# Recognizing the helical surface of FliT

A helical protein surface poses a mixed chemical problem. Its nonpolar side chains offer area to bury, but charged and polar groups lie among them, and covering these costs hydration that new partners must repay. Here an 82-residue minibinder meets such a surface on the flagellar protein FliT from Methylobacter. All structures and binding outcomes described here come from computation, not measurement.

Target sequence: MLNNLQTITVYEHVRTITGQMLEAAHIRDWEQMITLESRCTQYVNLLKTEGSVEPLSGDLRKKKVQLIQDIMKNDRAIRDITHPWMNELSTLINTIGTQHKLELSCAANNNF

Starting binder: MSEEERRRIKREAEIYMRQLARAQMRGDRERTARIIRRILREFADHIDEAVEELQRLLPNSPFGRLTRGLEEYFDGYGELQQ

Predicted structure:
Amino acid sequence: MLNNLQTITVYEHVRTITGQMLEAAHIRDWEQMITLESRCTQYVNLLKTEGSVEPLSGDLRKKKVQLIQDIMKNDRAIRDITHPWMNELSTLINTIGTQHKLELSCAANNNF
Amino acid sequence: MSEEERRRIKREAEIYMRQLARAQMRGDRERTARIIRRILREFADHIDEAVEELQRLLPNSPFGRLTRGLEEYFDGYGELQQ
């Protein structure tokens, strides 16, 4: 079980990692994104299982709120970059599949 | 379709998925299309099955994990923005 300061430190790590993931997404560094995603998941799971449940002081509570807001802003920006990548690939697979079936059908009809 | 051919389609789709993800993330649409055409030509008698397998792998690949986000983990914290 983490104490309040240790918990805040883990939130700071997640903010840093999501910022680094956003930068990697901008430069299309797929290998770096995969590495950072794995580390980010480990810290988030640590917060969920071991994060402090003790009340935070006013300053620490404000810090935690700001950290979460920064993390979610970074996360949203990352998804805005990666969701189009996924959707475009899925659409392209379907489009090329349909085009290829039509080409084979035309070739079969024309092949004596 | 034989069980051997189904296993071959699954294996080949997995091999190509990493190449497809990398090409798409780099914005190389021409290369992405070439890779898709290559695998579909290889499985010309089973195009629908090959397409289905590529679509099945896409969200569960390392690339797909990059799109899932953190909202599930911080679900209750969204209210703190107010």
């Amino acid at each position: 079980m983490l104490n309040n300061l240790q918990t805040i430190t883990v939130y700071e790590h997640v903010r840093t990692i999501t910022g680094q993931m956003l930068e990697a997404a901008h430069i299309r560094d797929w290998e770096q994104m995969i590495t950072l995603e794995s580390r980010c998941t480990q810290y988030v799971n640590l917060l969920k299982t071991e994060g402090s449940v003790e009340p935070l002081s006013g300053d620490l509570r404000k810090k935690k709120v700001q950290l979460i807001q920064d993390i979610m802003k970074n996360d949203r920006a990352i998804r805005d970059i990666t969701h189009p990548w996924m959707n475009e690939l899925s659409t392209l697979i379907n489009t090329i599949g349909t085009q290829h079936k039509l080409e084979l059908s035309c070739a079969a009809n024309n092949n004596f | 379709m034989s069980e051997e051919e189904r296993r071959r389609i699954k294996r080949e789709a997995e091999i190509y998925m990493r190449q497809l993800a990398r090409a798409q993330m780099r914005g190389d649409r021409e290369r992405t299309a070439r890779i898709i055409r290559r695998i579909l030509r290889e499985f010309a008698d089973h195009i629908d099955e090959a397409v289905e397998e590529l679509q099945r792998l896409l969200p569960n690949s390392p690339f797909g994990r990059l799109t899932r986000g953190l909202e599930e983990y911080f679900d209750g914290y969204g209210e703190l923005q107010q």

Each round mutates the current lead, initially the starting binder, and is compared with it. Mutations always belong to the binder; FliT residues are marked as the target's.

## Helix 3 and the edge of helix 1

In round 1, I47M+L54I is strongly disfavored by the calculation. In the lead, I47 lies against target G97, H100, K101 and L104, while L54 meets target I93. The variant has no reliable pose to inspect. Both mutations retain nonpolar character, so shape may matter at one or both of these helix 3 positions.

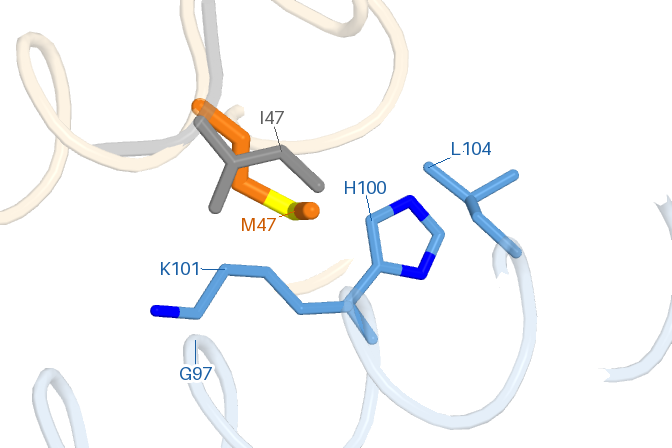
I47M, overlaid on the earlier pose near target G97, H100, K101 and L104, with the old side chain gray, the new one orange and target residues blue. Each close-up shows one of several predicted models, with close polar atoms joined by dashes; the discussion ignores those that don't recur across predictions.

R18F+I47V, in round 2, leaves predicted binding about the same. On helix 1, R18 rests on target W30, whereas F18 finds no steady partner. The shorter V47 keeps target G97, H100 and K101 but no longer reaches L104. Neither lost contact appears essential, and the lead stands.

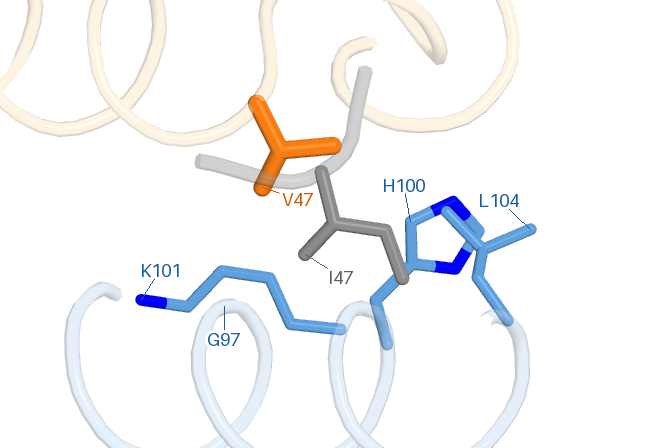
I47V beside target G97, H100, K101 and L104.

## Where helices 1 and 4 meet the target

Round 3 brings A21V+E71D, which comes out level in the prediction and is not kept. Valine reaches target W30, where alanine has no steady contact. On helix 4, D71 preserves the salt bridge to target R79 but sits near the like charge of target D75. A gain and a cost may cancel.

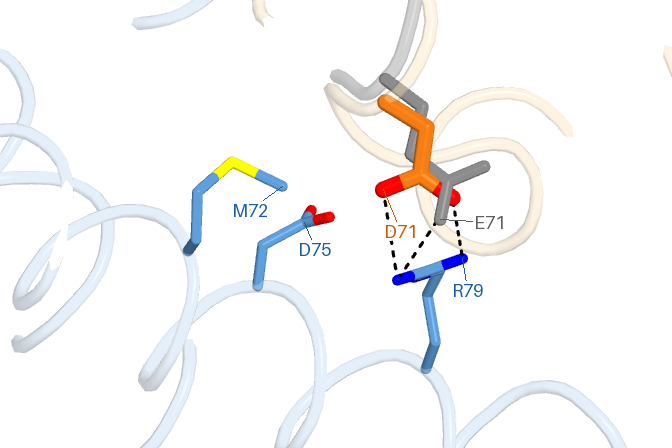
E71D with target M72, D75 and R79.

The calculation is indifferent to Q24M+I47V in round 4, so the lead stays. Q24 hydrogen-bonds to target E88 and the backbone of target W85. Methionine gives up those bonds but lies against target W85, E88 and L89, perhaps substituting burial for polar pairing. V47 is again tolerated.

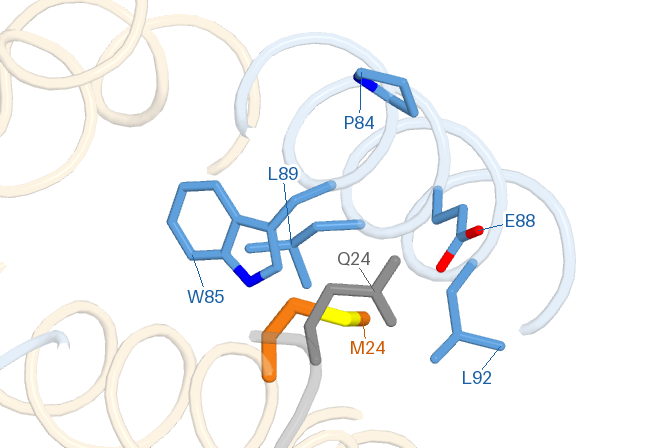
Q24M near target W85, E88 and L89.

With G64F+F74M, round 5 produces no clear change in predicted binding, and neither mutation is retained. G64 only grazes target M86, while phenylalanine covers target T82, W85 and M86. Farther along helix 4, M74 contacts target I68 and M72 but loses the ring's contacts with target Y11 and I71. Burial seems to be redistributed without net benefit.

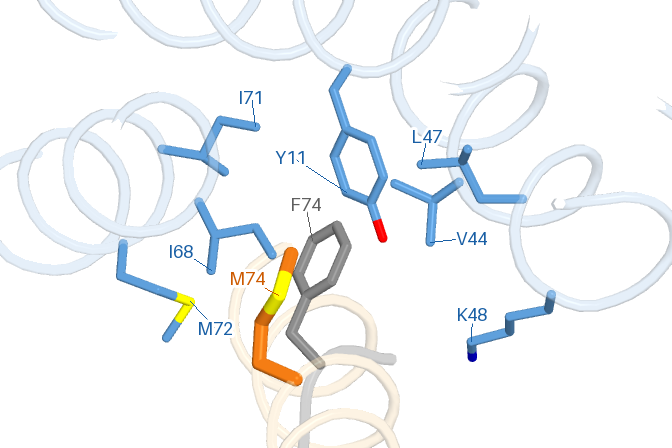
F74M among target Y11, I68, I71 and M72.

## Helix 2 along target I96

L40I+E72D is neither favored nor disfavored in the round 6 calculation. I40 keeps leucine's contact with target I96 and adds target G97 and H100. Position 72, on helix 4, only brushes target K48 with either acid. The extra contacts bring no evident advantage, and the lead is unchanged.

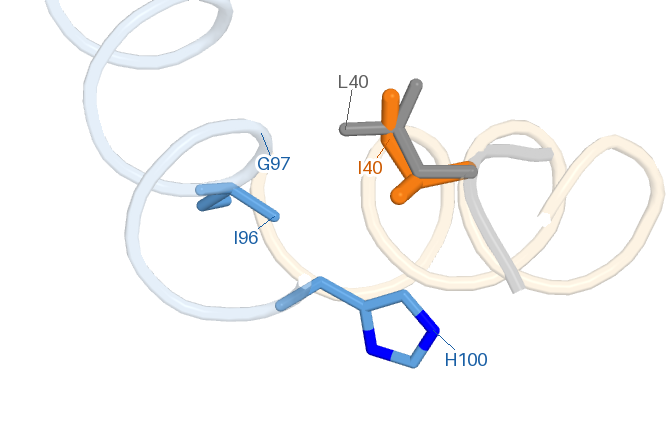
L40I near target I96, G97 and H100, with the old binder overlaid on the new pose.

Round 7, R22Y+I36G, is predicted to weaken binding. On helix 1, R22 lies on target W30 and forms a salt bridge with target E31; tyrosine does neither. I36 covers target L92, I93 and I96, which glycine leaves almost untouched. Glycine also tends to destabilize helices, so either mutation could explain the decline.

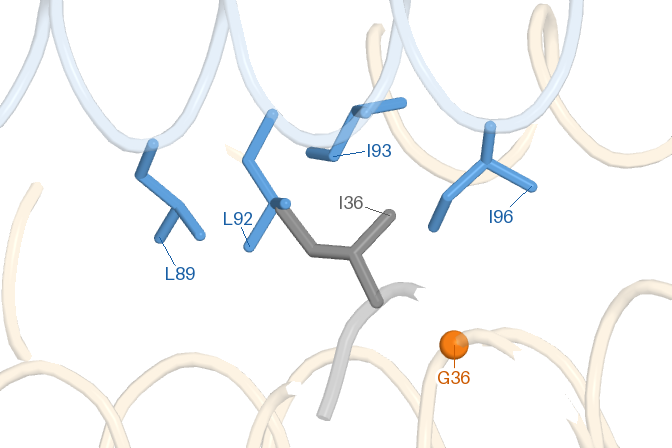
I36G facing target L89, L92, I93 and I96.

## The surfaces around target W30 and V44

In round 8, A21L+G69L comes out ahead in the prediction and becomes the current lead. Unlike alanine, L21 reaches target W30 and M86. G69 has only glancing contact with target D75 and R79, whereas L69 settles against target T41 and V44. Both leucines plausibly bury exposed nonpolar surface and support their helices, though their contributions cannot be separated.

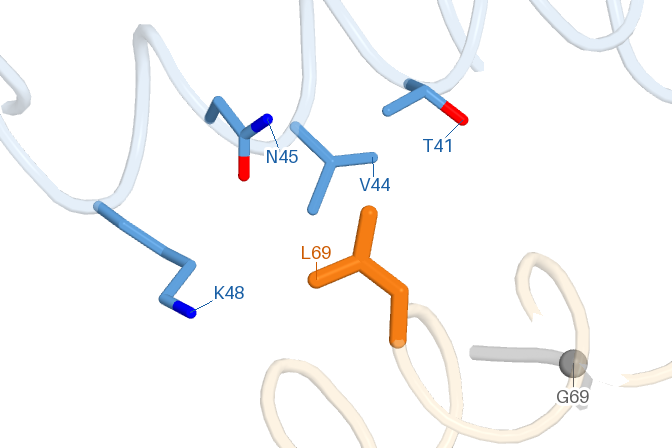
G69L near target T41, V44, N45 and K48, with the old binder overlaid on the new pose.

R22V+A33Y falls behind the new lead in the round 9 prediction. Valine still touches target W30 but cannot pair with target E31. On helix 2, tyrosine makes firmer contact with target I96 than alanine does. The missing salt bridge, shared with R22Y, is a plausible cause, although Y33 may contribute.

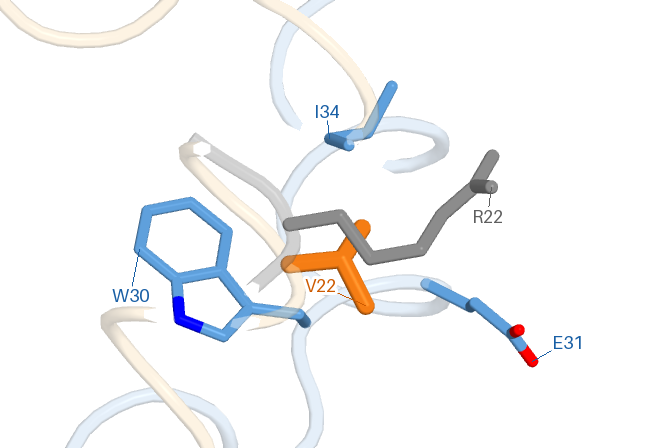
R22V beside target W30, E31 and I34.

## Contacts with target I93 and M86

For round 10, L54D+Q82Y is predicted to impair binding severely, and no dependable pose emerges. Q82 is a loop residue without steady target contact, while L54 rests on target I93. Placing a carboxylate against that hydrocarbon would be costly. Both variants altering L54 lose their pose, which casts suspicion on this position without isolating it.

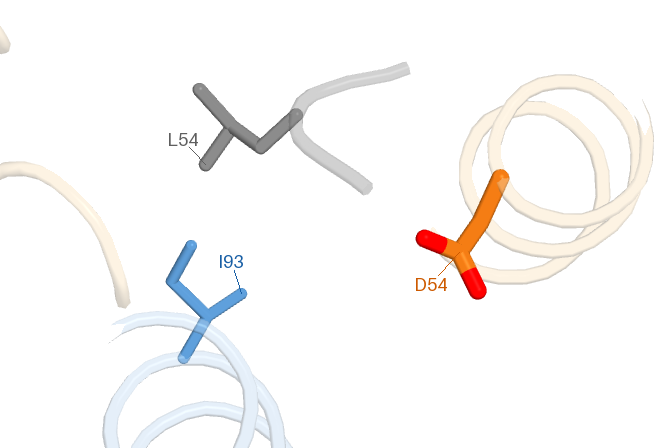
L54D near target I93, with the variant overlaid on the earlier pose.

L21R+L80I comes out far behind in the round 11 prediction. Arginine merely skims target W30 and I34, giving up leucine's fit against W30 and M86. Neighboring L20 and R22 lose their contacts with target L89 and W30, respectively. Since position 80, on helix 4, has no steady target contact in either form, charge at the nonpolar position 21 is the likelier cause.

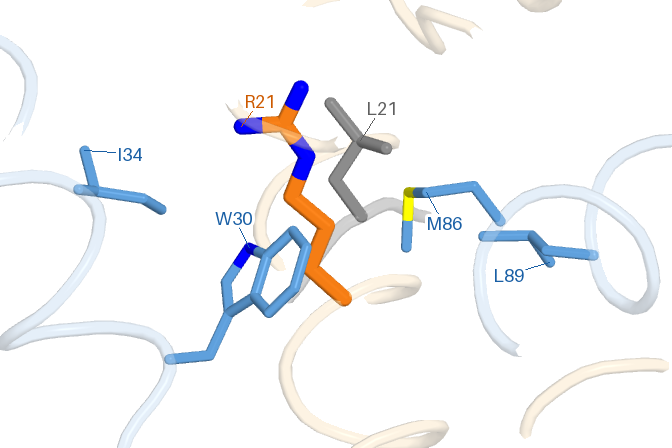
L21R among target W30, I34, M86 and L89.

Round 12 introduces M25F+A33W, with little effect on predicted binding; the lead is retained. Like methionine, F25 contacts target R28, D29, W30, M33 and W85 and keeps a backbone hydrogen bond to R28. It also reaches target A25. W33 engages target L92 as the binder's T32 loses it. Both positions apparently accommodate rings without profiting from them.

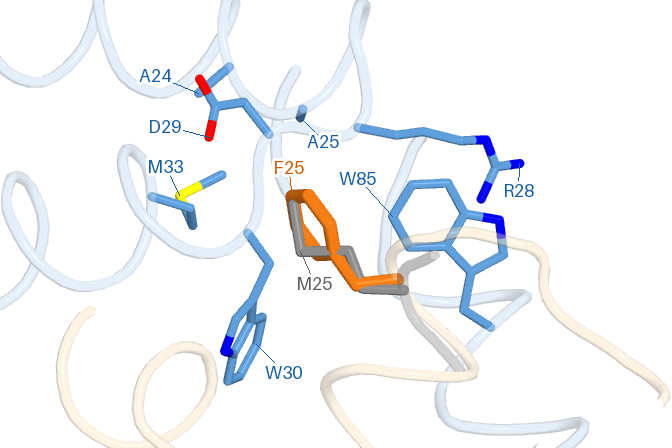
M25F surrounded by target A25, R28, D29, W30, M33 and W85.

## Polar groups bordering the nonpolar contacts

The calculation disfavors Q55R+L69F in round 13. On helix 3, arginine preserves glutamine's hydrogen bonds to target S90 and N94, except the one to the S90 backbone. F69 keeps target V44 but exchanges target T41 for K48. Either the altered bonding or a poorer fit of the rigid ring could be responsible.

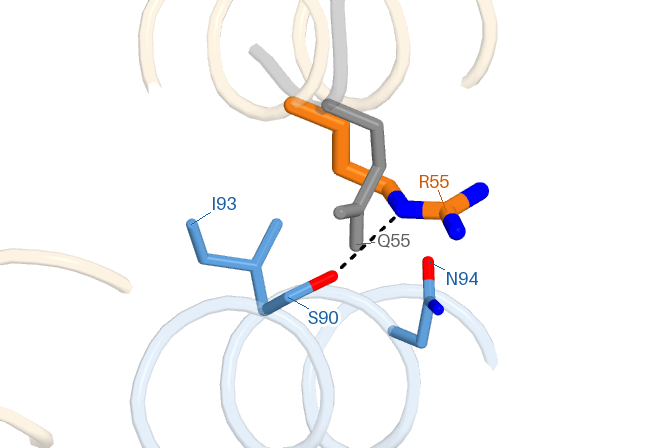
Q55R with target S90, I93 and N94.

Q24H+P62N, in round 14, is predicted to impair binding. Histidine hydrogen-bonds to target W85 but loses target E88. On helix 4, P62 rests against target I34 and E37, while asparagine scarcely reaches E37. Because Q24M loses the E88 bond without evident harm, that loss alone is an unlikely explanation; histidine's shape or the removal of proline may matter more.

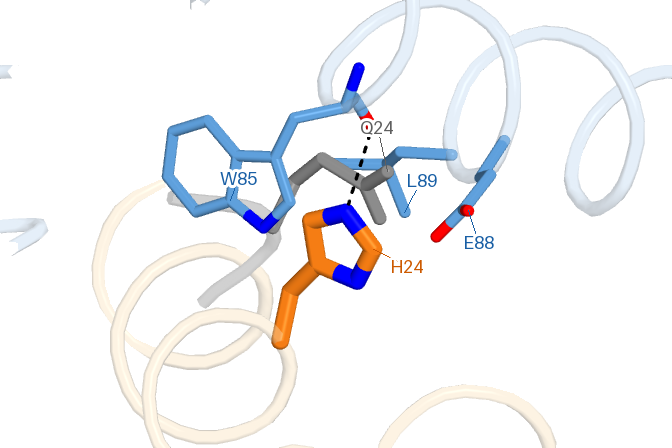
Q24H beside target W85, E88 and L89.

In round 15, L20E+R29L is predicted to weaken binding greatly. Glutamate abandons the contact between L20 and target L89, and nearby Q24 loses its hydrogen bonds to target W85 and E88. Position 29, on helix 2, is marginal here, brushing target E88 as arginine and L92 as leucine. This suggests that the charge at position 20 unsettles helix 1.

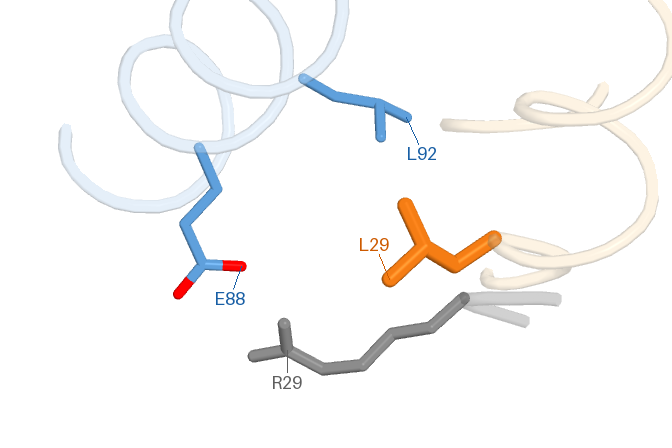
R29L near target E88 and L92.

R26E+T67S is favored by the calculation in round 16 and becomes the current lead. S67, on helix 4, keeps threonine's hydrogen bond to target D75 and adds one to target R79. Position 26, on helix 1, remains peripheral, but reversing its charge may ease repulsion from target R28. Either mutation could supply the gain.

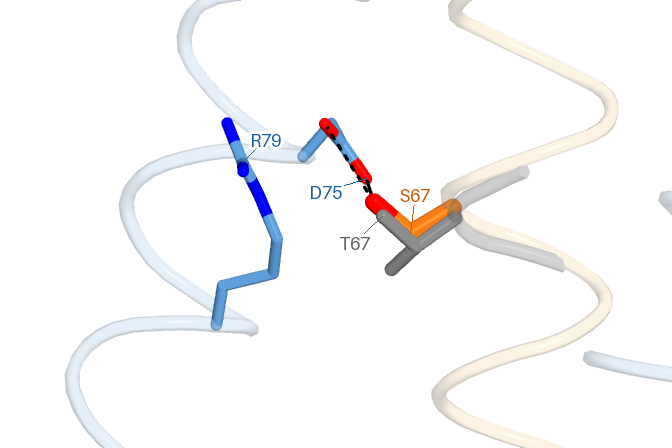
T67S with target D75 and R79.

Round 17, Q24I+S67V, comes out about even in the prediction and is not carried forward. I24 lies against target W85, E88 and L89 without glutamine's hydrogen bonds. V67 still touches target R79 but bonds to neither it nor target D75. Unless the mutations offset each other, these hydrogen bonds are dispensable, which cautions against crediting serine for the previous gain.

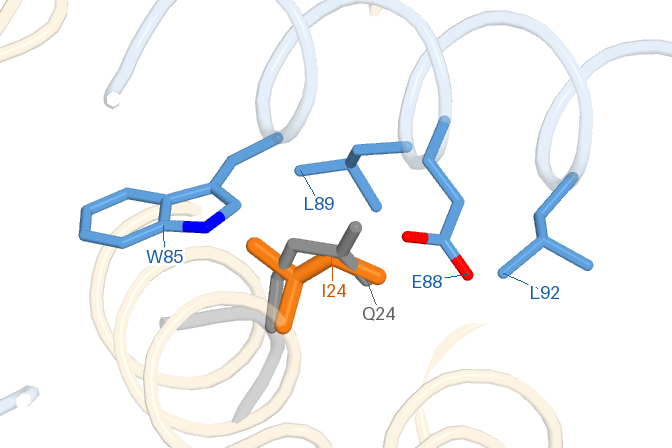
Q24I near target W85, E88, L89 and L92.

R22V+Q81E, in round 18, comes out behind in the prediction. On helix 4, E81 gains a salt bridge to target R61 where glutamine has no steady contact. V22 stays on target W30 but again forfeits the bridge to target E31. Every variant replacing R22 is disfavored, whatever its companion mutation, suggesting that this ion pair matters.

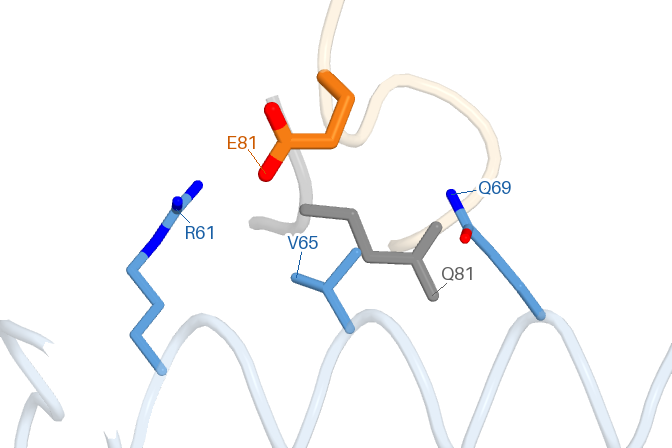
Q81E near target R61, V65 and Q69, with the old binder overlaid on the new pose.

## The assembled interface

The best design is the lead from round 16, carrying A21L+R26E+T67S+G69L. The calculation favors it strongly over the starting binder, and its interface is predicted with confidence.

Final binder: MSEEERRRIKREAEIYMRQLLRAQMEGDRERTARIIRRILREFADHIDEAVEELQRLLPNSPFGRLSRLLEEYFDGYGELQQ

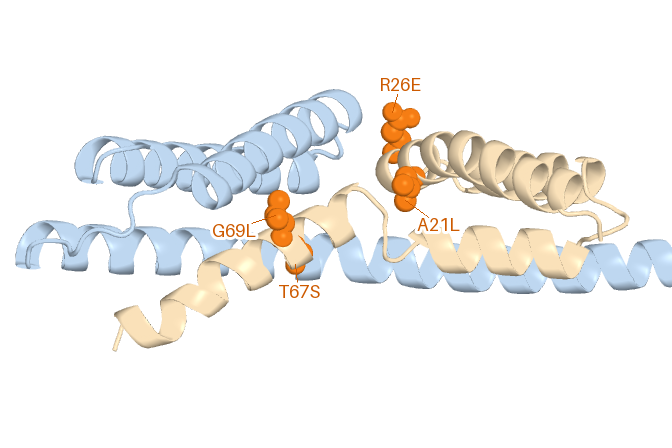
The final complex, with the target pale blue, the binder pale orange and side chains that differ from the start as orange spheres.

## What FliT asks of a binder

The predictions favor nonpolar side chains fitted to the target's helices, although paired mutations make each assignment an inference. On binder helix 1, L20 meets target L89 and L21 meets target W30 and M86. I36 covers target L92, I93 and I96, and L54 adjoins it on I93. On helix 4, leucine suits position 69 against target T41 and V44, and proline suits position 62 against target I34 and E37.

Among polar residues, the best support is for arginine at binder position 22, paired with target E31. The favored design also has Q55 bonding to target S90 and N94, S67 between target D75 and R79, and E26 near target R28. Position 24 tolerates glutamine, methionine or isoleucine, and position 47 accepts valine.

The predictions argue against charge at binder positions 20, 21 and 54, glycine at 36, and replacing R22. Even isoleucine at 54 is suspect. Added aromatic bulk brings no predicted gain in the combinations tried, and a new contact alone is no assurance of one.